User: How can a binder cover a row of greasy helical side chains while accommodating the charged and polar groups around them? That is the problem posed by this site on low calcium response locus protein H from Yersinia pestis.

The target is: MQQETTDTQEYQLAMESFLKGGGTIAMLNEISSDTLEQLYSLAFNQYQSGKYEDAHKVFQALCVLDHYDSRFFLGLGACRQAMGQYDLAIHSYSYGAIMDIKEPRFPFHAAECLLQKGELAEAESGLFLAQELIADKTEFKELSTRVSSMLEAIKLKKEMEHECVDNP

The starting minibinder, of 67 residues, is: SKAQLLKKLFKQVIAAFLELGLKGGNTAEEALDKLEERAKKIKNPEEREITLIIISVLKKVLDDREN

Co-folded model of the target and the binder:
């Protein structure tokens, strides 16, 4: 009884250490990168076809299997956002941002969700972060335009709210 | 041999988890709850204990990444 509990604790500690040190569940189960790519392609196609619930389930499995691949958390968040689950989407994007600190799409899409929740200040902060991460990188030119447009929309919304209060 | 048993059970749990999610239409949380219920019915005490711990680790992993 006591020895079985000690073996249990040693297993849990070893697993946690492995996962924190760069290891994944996929590695432990000898699930190939090709298999993960096939599952990712399936989830991506389901998302593009509007099958958000189906895509969500596959992205969830991918996130469990490989917690270091930020694409899976981006996809998970996108499914949740499309289903109107904005708090859950923000959590997914926040996790992805930790795994890929230079990816501007995480703070950008989190800001989109925050705007849907009416959280203007937090959305603005996320958009400033996305703008900083984009900098002048040409691969993010379209995103840069979207960020600028959303920042201007927030500015106008704040000014309209201020003018309404001042002009009763 | 304990290491071999652990590796075998871990592969079996992951396979069942994926089957429940992809074919069964379960969320990850629902799949893990179902696997936990199945594991409690395992007759061999060593297999039952190891399987429940694997599921507990997967639940921690899911909770950490979802919250």
């Amino acid at each position: 009884m006591q020895q079985e509990t000690t073996d249990t604790q040693e297993y849990q500690l070893a697993m946690e250490s492995f996962l924190k040190g760069g290891g994944t569940i996929a590695m432990l189960n000898e699930i190939s990168s090709d298999t993960l790519e096939q599952l990712y392609s399936l989830a991506f196609n389901q998302y593009q076809s509007g099958k958000y619930e189906d895509a969500h389930k596959v992205f969830q499995a991918l996130c469990v299997l490989d917690h270091y691949d930020s694409r899976f958390f981006l996809g998970l968040g996108a499914c949740r956002q499309a289903m109107g689950q904005y708090d859950l989407a923000i959590h997914s994007y926040s996790y992805g941002a930790i795994m890929d600190i230079k990816e501007p799409r995480f703070p950008f899409h989190a800001a989109e969700c925050l705007l849907q929740k009416g959280e203007l200040a937090e959305a603005e902060s996320g958009l400033f972060l996305a703008q900083e991460l984009i900098a002048d990188k040409t691969e993010f030119k379209e995103l840069s335009t979207r960020v600028s447009s959303m920042l201007e929309a927030i500015k106008l919304k704040k000014e309209m709210e201020h003018e309404c209060v001042d002009n009763p | 041999s304990k290491a071999q048993l652990l590796k075998k059970l871990f592969k079996q749990v992951i396979a069942a988890f994926l089957e429940l999610g992809l074919k069964g239409g379960n969320t990850a949380e629902e799949a893990l709850d179902k696997l936990e219920e199945r594991a409690k019915k395992i007759k061999n005490p060593e297999e039952r204990e190891i399987t429940l711990i694997i599921i507990s680790v997967l639940k921690k992993v899911l909770d950490d990444r979802e919250n």

Expert: Every structure and binding outcome here is a computed prediction, with no experimental measurement behind it. Each trial alters the best binder so far, the template, and is compared with it.

User: What do I53F and K60Y do in the binder's third helix?

Expert: The rank barely moves, so the template stays. Isoleucine touches target T8 and Q12, while phenylalanine keeps only Q12. Tyrosine gives up lysine's salt bridge to target E16 and finds no steady partner.

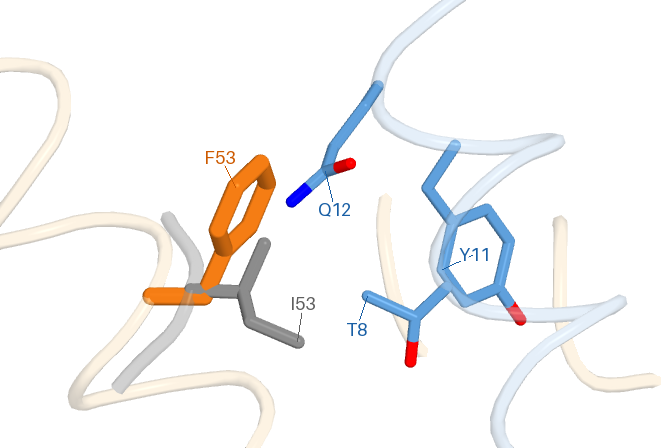
I53F beside target T8, Y11 and Q12, with the old side chain gray, the new one orange and target residues blue. Only one of the repeated predictions is pictured each time, with dashes for its possible hydrogen bonds; the text counts only contacts that most of the models share.

User: And G25L with E49Y?

Expert: This variant ranks lower and is dropped. In the template, the loop glycine makes a backbone hydrogen bond to target K57, and the glutamate sits near the like charge of target E4. The variant cannot be placed reliably, so contacts cannot explain the decline.

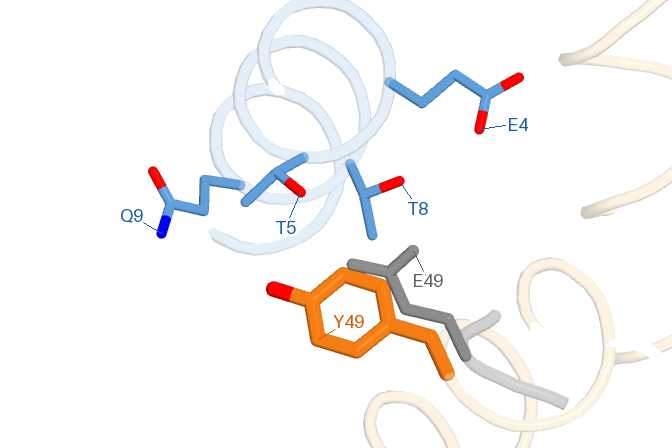
E49Y with target E4, T5, T8 and Q9.

User: What about L6V with I53M?

Expert: The design is expected to be a much stronger binder and becomes the template. Valine, in the first helix, keeps leucine's contact with target Y11. Methionine retains target T8 and Q12 and also reaches M15. Its flexible chain may fit this surface better, but the trial does not separate the two substitutions.

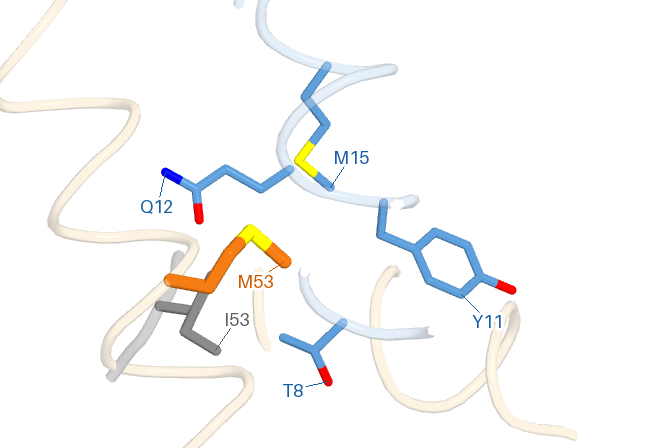
I53M among target T8, Y11, Q12 and M15.

User: How does G21V fare?

Expert: It ranks far higher and is carried forward. Glycine, in the first helix, only grazes target K57, whereas valine rests against it. Nearby, binder F17 gains target A61 and binder L22 gains target L39. A small nonpolar side chain probably fills a gap, and replacing glycine may also steady the helix.

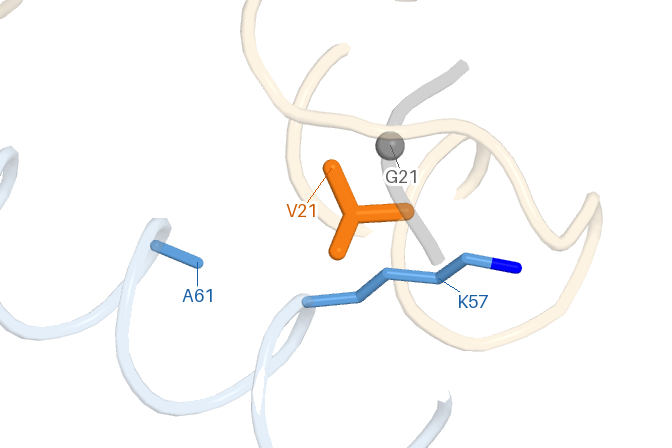
G21V next to target K57 and A61.

User: What follows from A3W and L18M?

Expert: The rank is much the same, and neither is kept. Tryptophan repeats alanine's contacts with target Y11. Methionine adds target L39 and A61 to leucine's L65, but neighboring binder residues lose target V58 and V64, perhaps cancelling the gain.

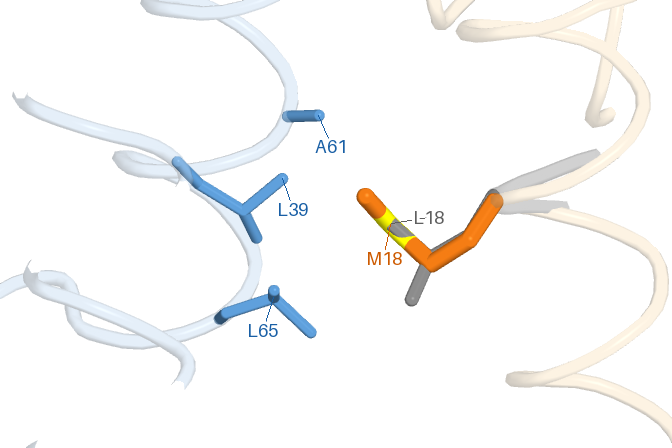
L18M with target L39, A61 and L65.

User: And I14V with D64S?

Expert: They rank about level with the template, which stays. Isoleucine spans target I25, N29 and L65, while the shorter valine reaches only N29. Binder position 64 hardly meets target Y95 with either side chain.

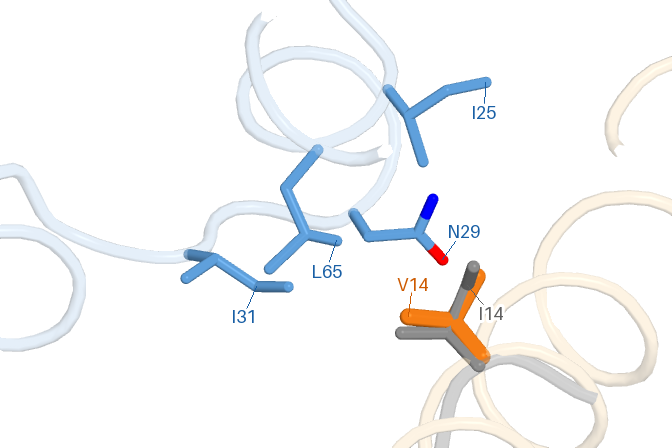
I14V amid target I25, N29, I31 and L65.

User: What does F10M do?

Expert: Predicted binding is essentially unchanged, so the template stands. From the first helix, phenylalanine covers target M15, I25, L28 and N29. Methionine keeps just M15 and N29, suggesting that the ring is dispensable.

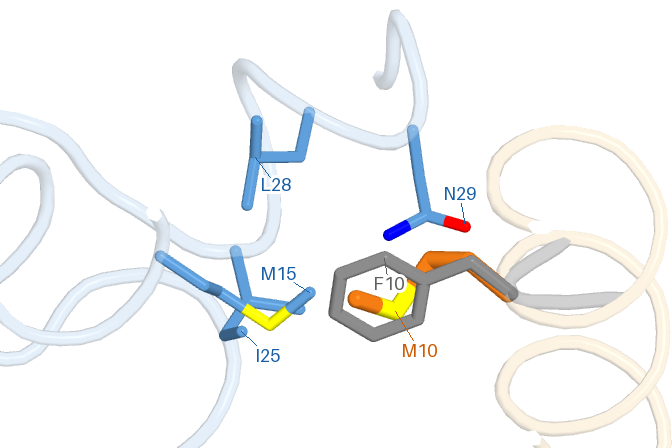
F10M facing target M15, I25, L28 and N29.

User: What about V57K in the third helix?

Expert: A much weaker binder is expected, and valine stays. Valine touches target Q12; lysine instead lies against target M15 and E16, forming a salt bridge with the latter. Meanwhile, binder K2 and A3 lose target Y11. Placing a charge against nonpolar surface may cost more than the bridge repays.

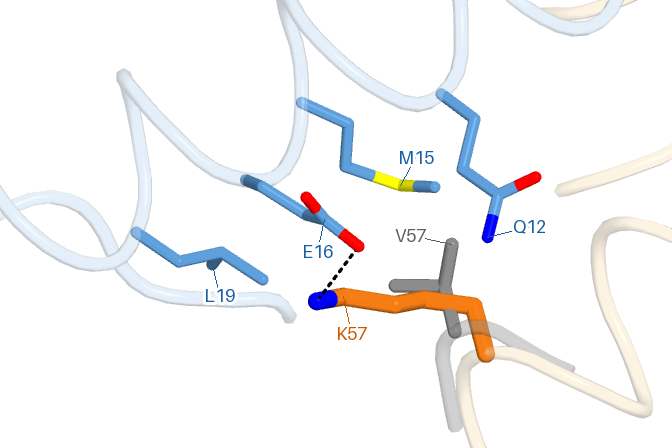
V57K near target Q12, M15, E16 and L19.

User: How do E29D and I54V compare?

Expert: They make no real difference to the rank and are set aside. In the second helix, the shorter aspartate loses glutamate's hydrogen bond to target Q60. Binder position 54 has no consistent target contact before or after.

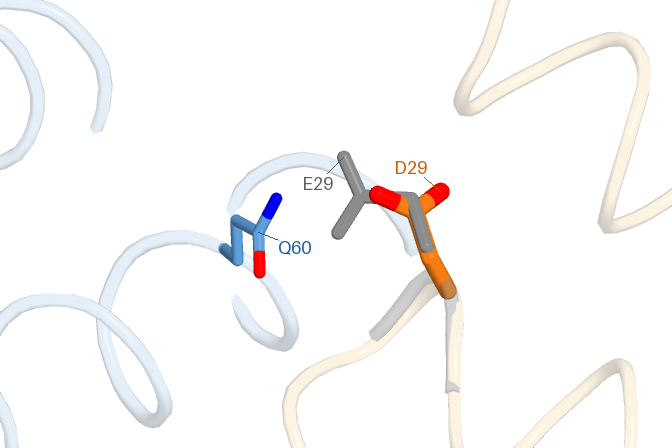
E29D beside target Q60.

User: And E49Q with L62K?

Expert: The rank holds steady, as does the template. Glutamine removes the like-charge pairing with target E4 and moves a hydrogen bond from target T8 to T5. Lysine touches target V64 as leucine does, presumably through its hydrocarbon stem.

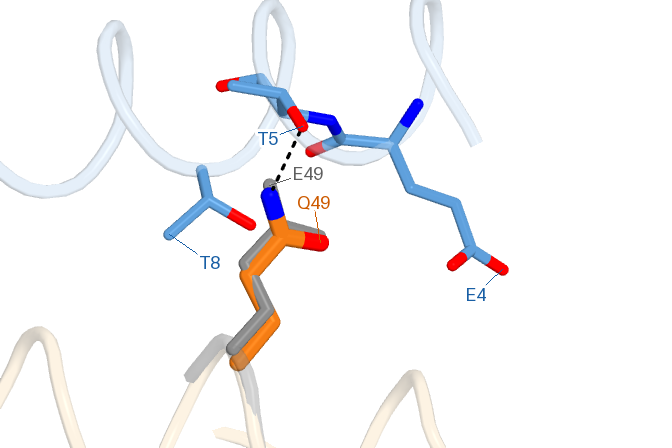
E49Q with target E4, T5 and T8.

User: What happens with F10M and R65I together?

Expert: The pair ranks higher, and both enter the template. Methionine touches target M15 and L28, giving up I25 and N29. Near the binder's end, arginine lies on target F73 and Y95; isoleucine instead nestles among C63, V64, H67 and F73, with a backbone hydrogen bond to target H91. Since F10M alone changes little, this nonpolar fit probably drives the gain, although the two may cooperate.

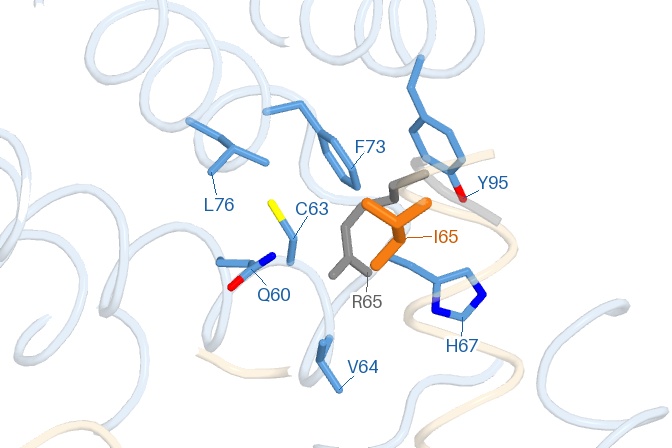
R65I among target C63, V64, H67, F73 and Y95.

User: What about V21W?

Expert: It ranks lower, so valine remains. Tryptophan trades packing against target K57 for a backbone hydrogen bond and spreads over target Q60, A61 and V64. Binder F17, L18 and L22 lose their respective contacts with target A61, L65 and L39, suggesting that the large ring displaces its neighbors.

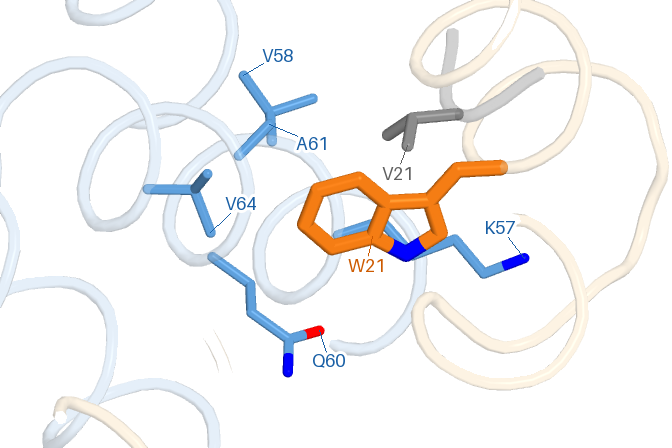
V21W against target K57, Q60, A61 and V64.

User: And I14V with T51S?

Expert: Expected binding stays about the same, and neither is adopted. Valine again keeps target N29 while losing I25 and L65. Neither threonine nor serine at binder position 51 steadily engages the target.

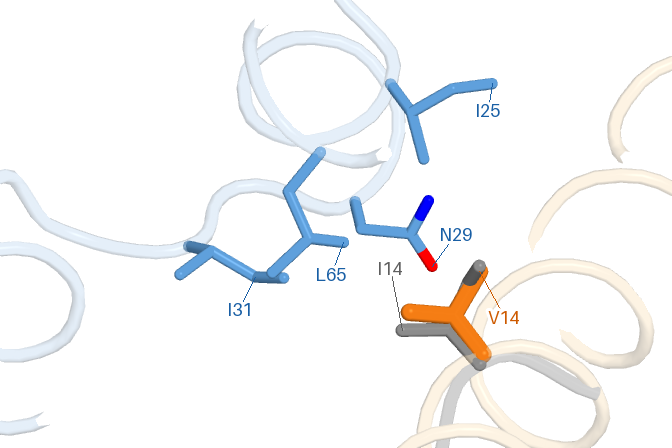
I14V beside target I25, N29, I31 and L65.

User: How does V57F turn out?

Expert: It roughly ties with the template, which is retained. Valine here touches only target M15, while phenylalanine also reaches Q12, E16, L19, I25 and L28. Losses elsewhere, including binder M10 against target L28, may offset this. The position appears to tolerate nonpolar bulk far better than lysine's charge.

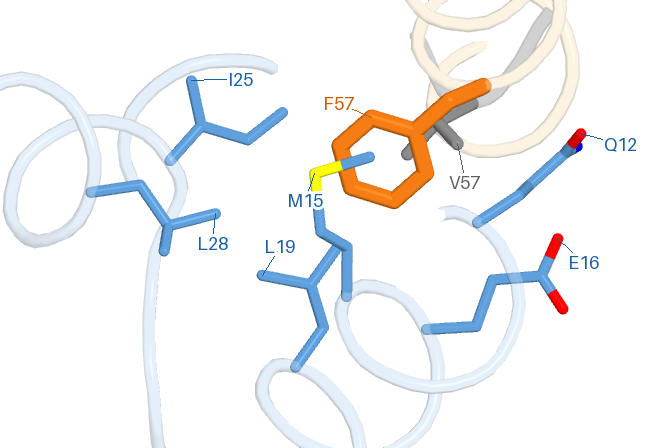
V57F among target Q12, M15, E16, L19, I25 and L28.

User: Which design is best overall?

Expert: The template carrying L6V, F10M, G21V, I53M and R65I, which ranks far higher than the start and has a confidently predicted interface: SKAQLVKKLMKQVIAAFLELVLKGGNTAEEALDKLEERAKKIKNPEEREITLMIISVLKKVLDDIEN

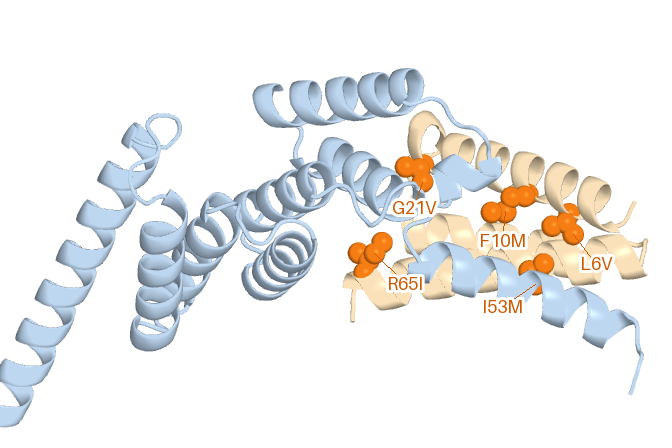
The whole complex, with the target pale blue, the binder pale orange and side chains that differ from the start as orange spheres.

User: What does this target want from a binder?

Expert: The predictions favor well-sized nonpolar side chains on the first and third helices. The clearest case is valine at binder position 21, against target K57. Isoleucine at 65 appears to suit the patch around target V64 and F73. Valine at 6 and methionine at 53 are favored as a pair, meeting target Y11 and M15 respectively.

Binder positions 10, 14, 17, 18 and 22 extend the nonpolar face, with some latitude at 10, 14 and 18. Around it, binder K7 and K11 pair with target E30, binder K60 with target E16, and binder E66 with target R80.

The predictions argue against lysine at binder position 57, glycine or tryptophan at 21, and G25L combined with E49Y. Extra contact seems most useful when the neighboring side chains keep theirs.